Engineer: How does an antibody grip a site that combines exposed strand backbone, hydrophobic side chains and the polar start of a helix? Each asks for different chemistry, and the target, dynein light chain from Pichia, presents them side by side.

Its sequence is: MSSENINVKSTDLDDETKTHIVDILSSLYNEHKTQPSQLATAIKTKLDEELGSPWHVIVGKSFCSSISHEPKGFIYLYIENYAILCFKTA

The starting antibody Fv is: VH: QVQLVQSGAEVKKPGASVKVSCRASGYTSDLYILSWVRQAPGQGLEWMGWIIPLFSLKDYSQKLQGRVTMTTDTSTNTVYMELRTLQSDDTAVYYCARTEIPPTMTLSEISFEVWGQGTTVTVSS VL: DVVMTQSPLSLPVTLGQPASISCRSSQSVVDGDGNTYLNWFQQGPGQSPRRLIYKASNRASGVPDRFSGSGSGTDFTLKISRVEAEDVGVYYCMQTIEEPFTFGGGTKVEIK

The two are predicted to dock like this:
Amino acid sequence: MSSENINVKSTDLDDETKTHIVDILSSLYNEHKTQPSQLATAIKTKLDEELGSPWHVIVGKSFCSSISHEPKGFIYLYIENYAILCFKTA
Amino acid sequence: QVQLVQSGAEVKKPGASVKVSCRASGYTSDLYILSWVRQAPGQGLEWMGWIIPLFSLKDYSQKLQGRVTMTTDTSTNTVYMELRTLQSDDTAVYYCARTEIPPTMTLSEISFEVWGQGTTVTVSS
Amino acid sequence: DVVMTQSPLSLPVTLGQPASISCRSSQSVVDGDGNTYLNWFQQGPGQSPRRLIYKASNRASGVPDRFSGSGSGTDFTLKISRVEAEDVGVYYCMQTIEEPFTFGGGTKVEIK
Repeated sequence: MSSENINVKSTDLDDETKTHIVDILSSLYNEHKTQPSQLATAIKTKLDEELGSPWHVIVGKSFCSSISHEPKGFIYLYIENYAILCFKTA
Repeated sequence: QVQLVQSGAEVKKPGASVKVSCRASGYTSDLYILSWVRQAPGQGLEWMGWIIPLFSLKDYSQKLQGRVTMTTDTSTNTVYMELRTLQSDDTAVYYCARTEIPPTMTLSEISFEVWGQGTTVTVSS
Repeated sequence: DVVMTQSPLSLPVTLGQPASISCRSSQSVVDGDGNTYLNWFQQGPGQSPRRLIYKASNRASGVPDRFSGSGSGTDFTLKISRVEAEDVGVYYCMQTIEEPFTFGGGTKVEIK
């Protein structure tokens, strides 16, 4: 079984927060990798608890994209063949 | 209730480009995915790609990679779809379609909840 | 690419009679959560498409209850229990389990 590949594509979070979120996402990915809806829910729950609410989470299969943005507090990354976008509202 | 209003019909020559706009009006949030779909005369529907305007995060159909660009203008709440190097088989009605983003979502949940009125693009010599 | 195949291509119906449209996918459109990513749209003459059914069997808001969707895996059906004049048009199924999102070829419903 191969270890997951994690590739942070874009974020405006500081390095400490980024590292913490990557660790959370890696752990939850290993629990839910065949169940993308449950993965999205688990990620949101954990981020709301540890980093304050409200977070939004979008999960999809790997896809090409370019990103630029105005809002603050987001991370976009790949874990294996999943793309995950997490962002805080309000 | 959200409405999508698209720019007017265009007539173009082969090799030119077209830029179609789609503007949301009525009650709207910033949390949505806008998709583009086209329909050649007498034909079915073909997906072109999607954009999340809040992040300008987008993905294009591989068939159209290199020819399509989607952009946003936050000052006018408008998404643009530009198709370059037009050929006659790009003649179609171009639609935008909107999916709201709930707090958790997979991209498979894109379902085209609201559609624009369509923009006819005719490519002829 | 997931190929979506609709049948019939043309469906002439008598007002008040039922109609049934089939859609078959070349591979499963069900994810590991058990969600089925099959949508149905209706396009009336000269009009934009509108969403009828999402996730195989959920009616969109404002869609009359004479429309129903069913099926699982790779085989799906849209039924109209009693066809009305406003139901004419072309019906499309669409999958979103993976990109590119693909549509069926359409089924034209018309009154005979």

Analyst: All structures and binding effects here are computed by a prediction model, not measured in a laboratory. Numbering is sequential along each chain. Antibody residues are marked heavy or light, and unmarked ones belong to the target.

At the start, CDR-H3 pairs its backbone with strand residues V57 and V59. CDR-H2 sets heavy F55 among I67, P71, F74, L85 and F87, while CDR-L1 meets the helix at S37 and Q38. Each design modifies the parent, meaning the best design so far.

Engineer: What does light D33N do in CDR-L1?

Analyst: It comes out far behind in the prediction. The aspartate rests against Q35 and S37, hydrogen-bonding to the S37 side chain and the backbone of S37 and Q38. Asparagine loses the charge and swaps an acceptor for a donor, which may suit this helix start poorly. The design cannot be placed reliably, so its contacts are unknown.

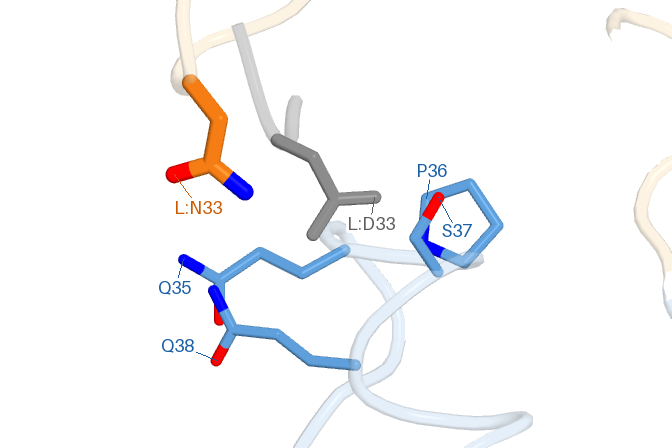
Light D33N is overlaid on the parent's pose near Q35, P36, S37 and Q38, with the old side chain gray, the new one orange and target residues blue. Throughout, dashed lines are the polar contacts of just the one model drawn; only those that persist from model to model count as bonds in the text.

Engineer: And light D33H?

Analyst: It underperforms badly in silico, again without a trustworthy placement. A bulky, mostly neutral ring probably cannot reproduce the aspartate's close approach to the helix backbone.

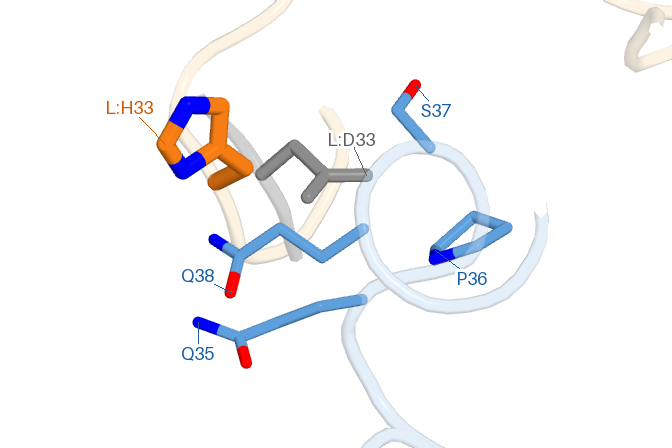
Light D33H is overlaid on the parent's pose beside Q35 through Q38.

Engineer: What about heavy S56G in CDR-H2?

Analyst: This design comes out ahead in the prediction and becomes the parent. Serine grazes S66, I67 and S68, and glycine grazes S66, S68 and H69. Elsewhere, framework residue heavy T72 gains a hydrogen bond to H69. Glycine allows backbone shapes that serine resists, so it may let the loop settle better against the target.

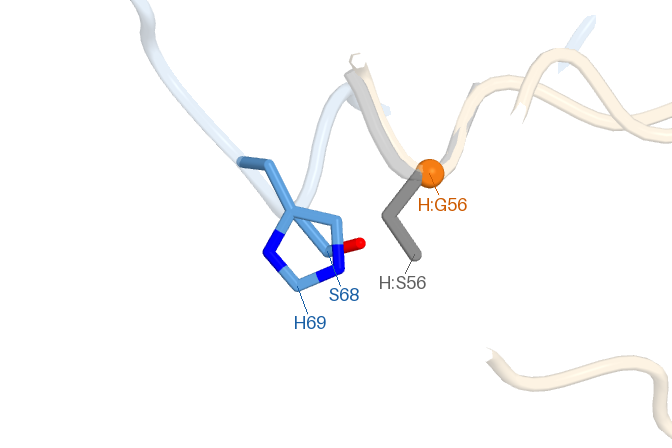
Heavy S56G appears with S68 and H69.

Engineer: How does heavy T106V fare in CDR-H3?

Analyst: It outperforms the parent in silico and is carried forward. Both side chains lie against P36 and S37. Valine keeps threonine's branched shape but has a methyl in place of the hydroxyl, plausibly a better match for the nonpolar proline ring.

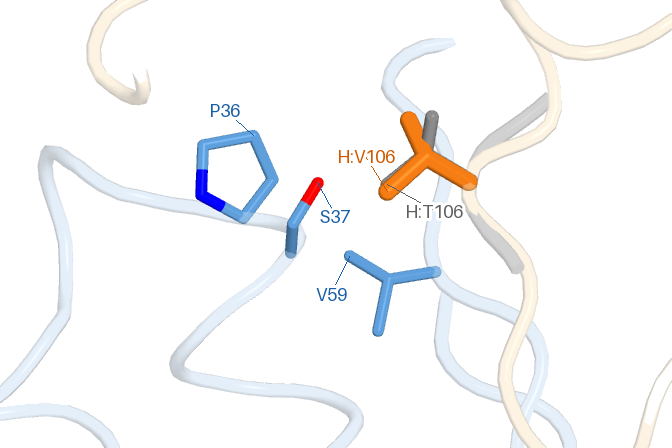
Heavy T106V is shown beside P36, S37 and V59.

Engineer: What follows from light E99Q in CDR-L3?

Analyst: The prediction is about level, so the parent stays. Neither residue holds a lasting contact with the target, which may be why removing the charge matters little.

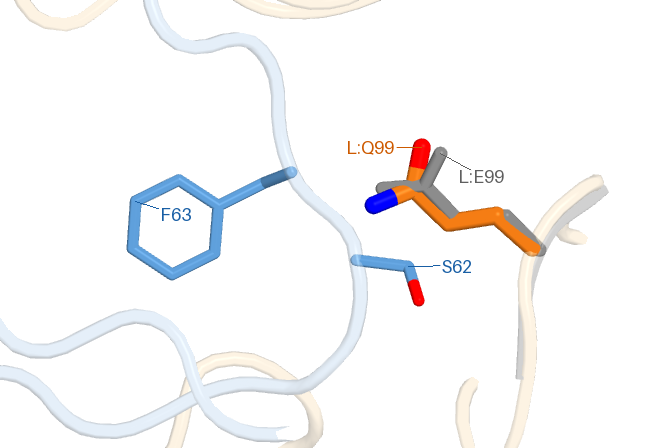
Light E99Q is drawn with S62 and F63.

Engineer: Back in CDR-H3, what about heavy T104Y?

Analyst: That replacement underperforms in silico. Threonine sits against A40 and K44 on the helix, and tyrosine keeps both while adding T41. The contacts do not explain the setback, though the large ring may be awkward to accommodate.

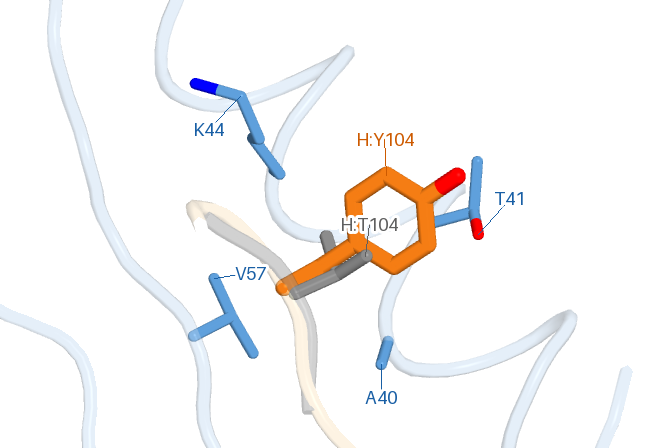
Heavy T104Y appears with A40, T41, K44 and V57.

Engineer: And heavy T104V?

Analyst: It roughly ties with the parent in silico and is not kept. Valine also adds T41 to A40 and K44, so reaching that residue brings no evident benefit. Compact size seems to matter more here than polarity.

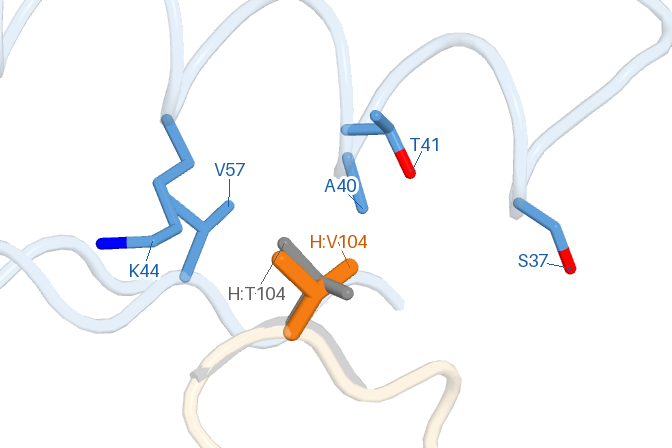
Heavy T104V is shown among S37, A40, T41, K44 and V57.

Engineer: Further along that loop, what does heavy L107M do?

Analyst: It comes out about even in the prediction, and leucine stays. Methionine preserves the contacts with I58 and G60 and the backbone hydrogen bond to V59, and also reaches F63. Either hydrophobic side chain appears adequate to cover this stretch of strand.

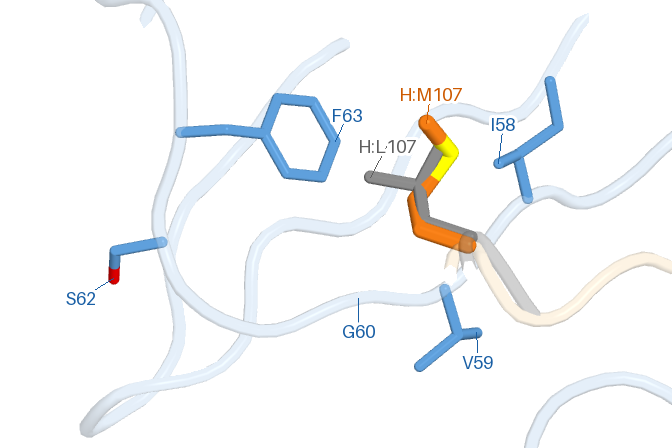
Heavy L107M is drawn with I58, V59, G60, S62 and F63.

Engineer: How about heavy L57K in CDR-H2?

Analyst: The design falls far behind in the prediction. Leucine nestles against I67 and Y76, whereas the lysine version has no dependable modelled arrangement. A likely cause is the cost of drawing a charged group out of water onto a hydrophobic patch.

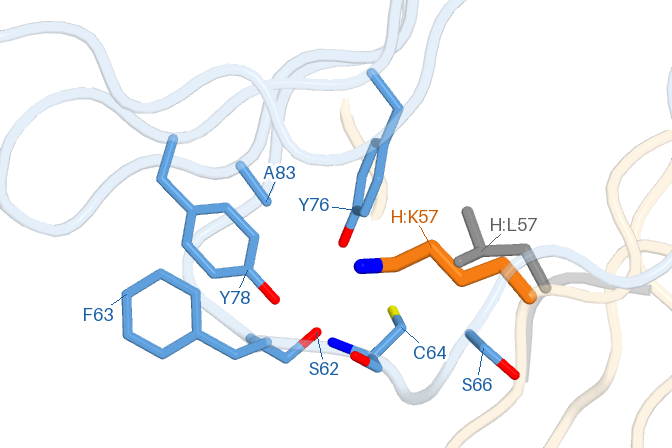
Heavy L57K is overlaid on the parent's pose near residues including F63, C64, S66 and Y76.

Engineer: What happens with light Y37Q in CDR-L1?

Analyst: Little changes in silico, and the parent stands. Tyrosine only brushes S37, and glutamine makes no persistent contact. Light D33 and light N35 lose their hydrogen bonds to the S37 side chain, while light D33 gains contact with P36. Those bonds may be dispensable, or the new contact may compensate.

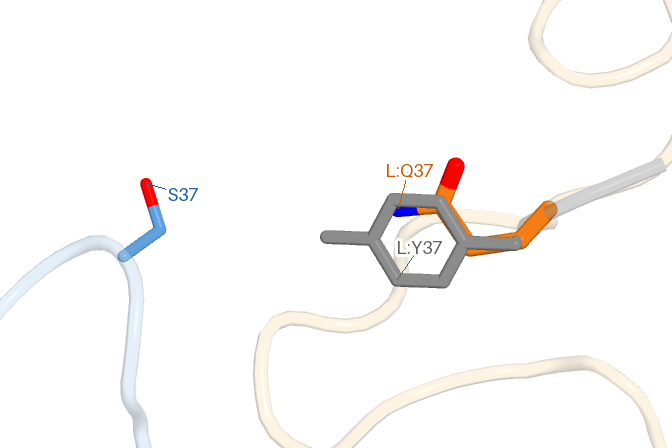
Light Y37Q appears with target S37.

Engineer: And light D33S, in the same loop?

Analyst: It finishes about level in the prediction and is not adopted. Serine gives up the aspartate's packing and its bonds to the S37 side chain and Q38 backbone. It still bonds to the S37 backbone, however, and adds a bond to the Q38 side chain. Negative charge therefore looks optional if a small polar group can engage the helix backbone.

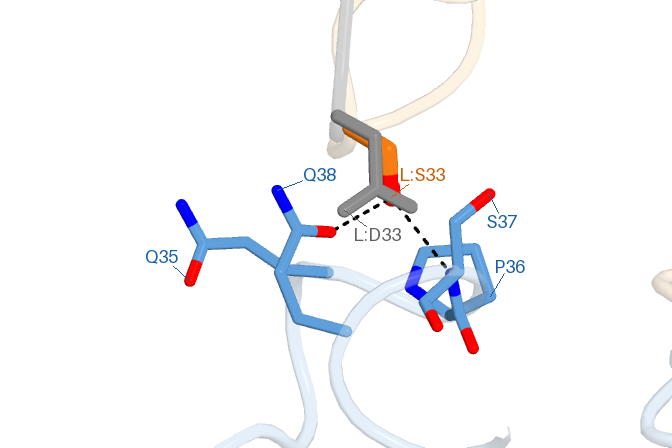
Light D33S is shown beside Q35 through Q38.

Engineer: What does heavy P53H do in CDR-H2?

Analyst: It outperforms in silico, making this design the new parent. Proline and histidine both merely skim H69, so the contacts offer no explanation. Releasing proline's backbone constraint might help the loop, but that is conjecture.

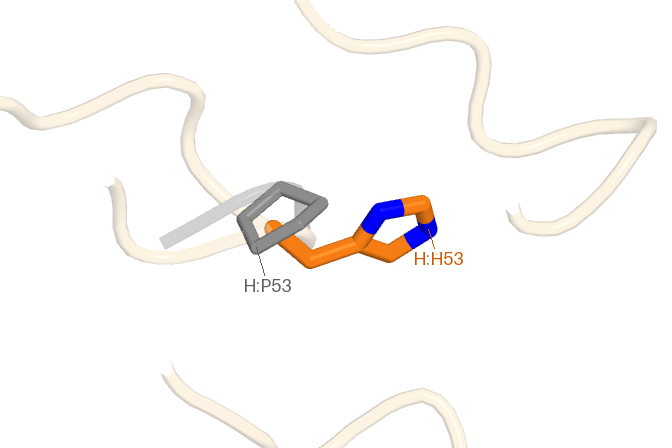
Heavy P53H is shown with no target residue close enough to draw.

Engineer: How does light G32R fare in CDR-L1?

Analyst: It comes out behind by a wide margin in the prediction. Glycine lightly touches T34 and Q35, while arginine presses against T34. Heavy M105 gains contact with I58, but light D33 loses its bond to the Q38 backbone and heavy L54 leaves P71. A long side chain here may disturb the loop and shift the whole antibody.

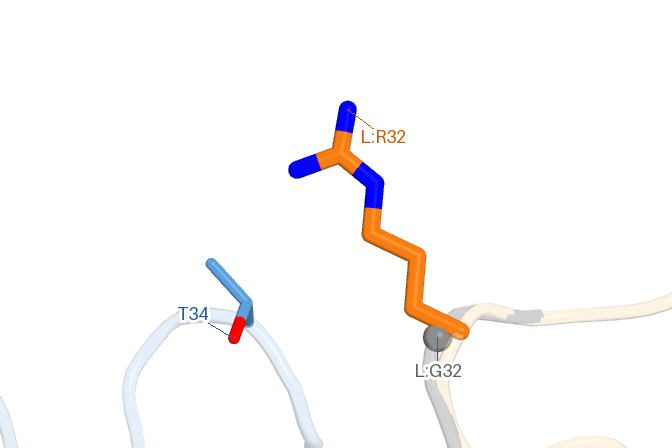
Light G32R appears beside T34.

Engineer: What about heavy V106W in CDR-H3?

Analyst: Tryptophan underperforms severely in silico. Where valine meets P36 and S37, the larger ring keeps P36, leaves S37 and extends to V59, G60 and K61. Heavy P103 gains H56, heavy T104 gains T41 and light D33 bonds to the Q38 side chain, yet heavy L54 loses P71 and heavy F55 loses F74. The bulk may tilt CDR-H2 away from its hydrophobic patch.

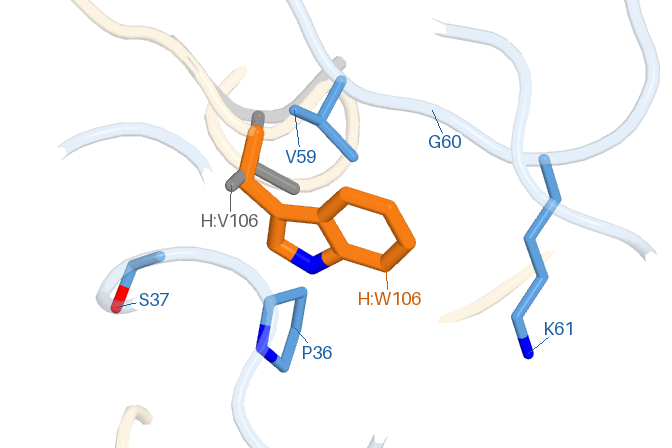
Heavy V106W is drawn with P36, S37, V59, G60 and K61.

Engineer: What comes of light D33T in CDR-L1?

Analyst: It lands far behind in the prediction. Threonine retains contact with Q35 but none of the aspartate's hydrogen bonds. Heavy F55 and heavy T72 also lose their bonds to H69, although heavy M105 gains I58. Since serine is tolerated in an earlier parent, threonine's extra methyl may keep its hydroxyl from facing the helix backbone.

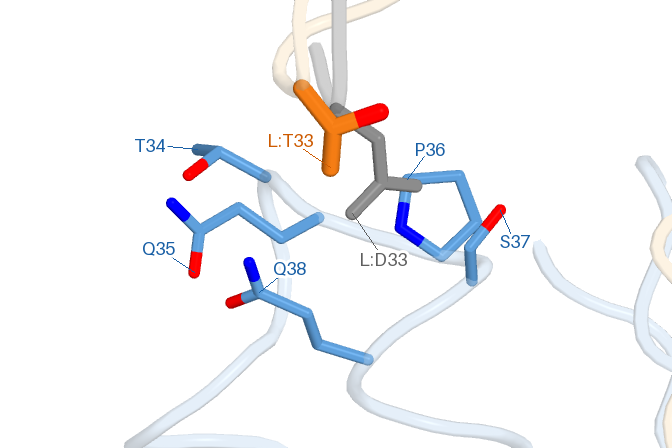
Light D33T is shown beside T34 through Q38.

Engineer: And heavy L57I in CDR-H2?

Analyst: This design underperforms the parent in silico. Leucine now contacts F63, S65, I67 and Y76. Isoleucine keeps I67 and Y76 but trades the others for C64 and L85, and heavy M105 picks up I58. Both side chains are similarly hydrophobic, so branching nearer the backbone probably fits less well.

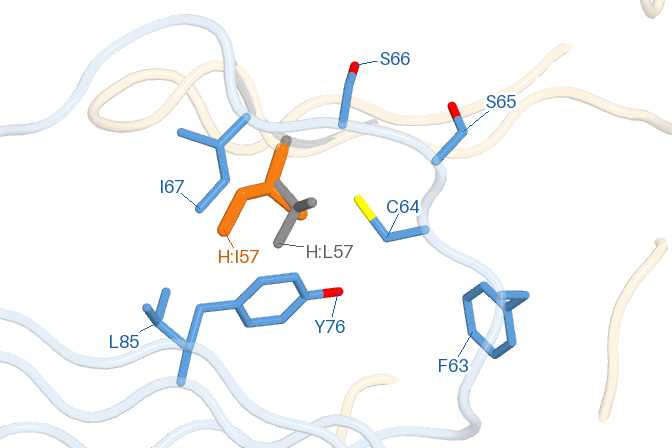
Heavy L57I appears with F63 through I67, Y76 and L85.

Engineer: What does heavy G56S, restoring the original serine, do?

Analyst: It comes out behind in the prediction, so glycine stays. The glancing contact moves from H69 back to I67. Heavy F55 and heavy T72 lose their hydrogen bonds to H69 and heavy L57 loses S65, while heavy M105 gains I58. This supports the inference that glycine helps by letting other residues reach the target.

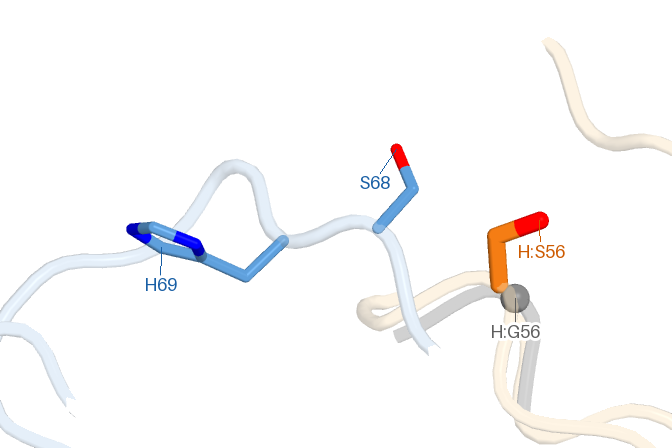
Heavy G56S is drawn with S68 and H69.

Engineer: Which design is best overall?

Analyst: The one combining heavy P53H, heavy S56G and heavy T106V. It comes out far ahead of the start in the prediction, with a confidently modelled interface.

Its sequence is: VH: QVQLVQSGAEVKKPGASVKVSCRASGYTSDLYILSWVRQAPGQGLEWMGWIIHLFGLKDYSQKLQGRVTMTTDTSTNTVYMELRTLQSDDTAVYYCARTEIPPTMVLSEISFEVWGQGTTVTVSS VL: DVVMTQSPLSLPVTLGQPASISCRSSQSVVDGDGNTYLNWFQQGPGQSPRRLIYKASNRASGVPDRFSGSGSGTDFTLKISRVEAEDVGVYYCMQTIEEPFTFGGGTKVEIK

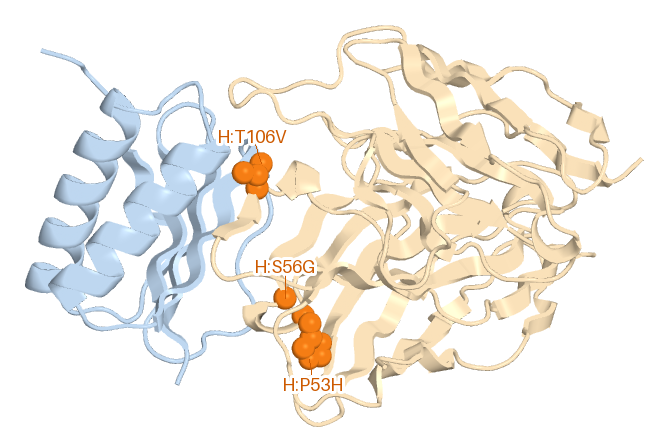
The final complex shows the target in pale blue and the antibody in pale orange, with side chains that differ from the start as orange spheres.

Engineer: What does this target want from a binder?

Analyst: The predictions favor backbone pairing supported by well-fitted hydrophobic side chains. In CDR-H3, heavy P103, heavy M105 and heavy L107 bond to the strand at V57 and V59. Beside the helix, compact residues do best: valine at heavy 106, and threonine or valine at heavy 104. Heavy 107 accepts leucine or methionine.

In CDR-H2, the favored design has aromatic heavy F55 in the hydrophobic patch, with its backbone bonded to S68 and H69, although no replacement probes that position. Leucine is preferred at heavy 57, glycine at heavy 56 and, for unclear reasons, histidine over proline at heavy 53. At light 33, the predictions favor aspartate or serine, both of which bond to the helix backbone.

They disfavor large aromatics at heavy 104 and heavy 106, lysine or isoleucine at heavy 57, arginine at light 32, and asparagine, histidine or threonine at light 33. Extra contacts alone do not improve predicted binding, which appears to depend on keeping CDR-H2, CDR-H3 and CDR-L1 seated together.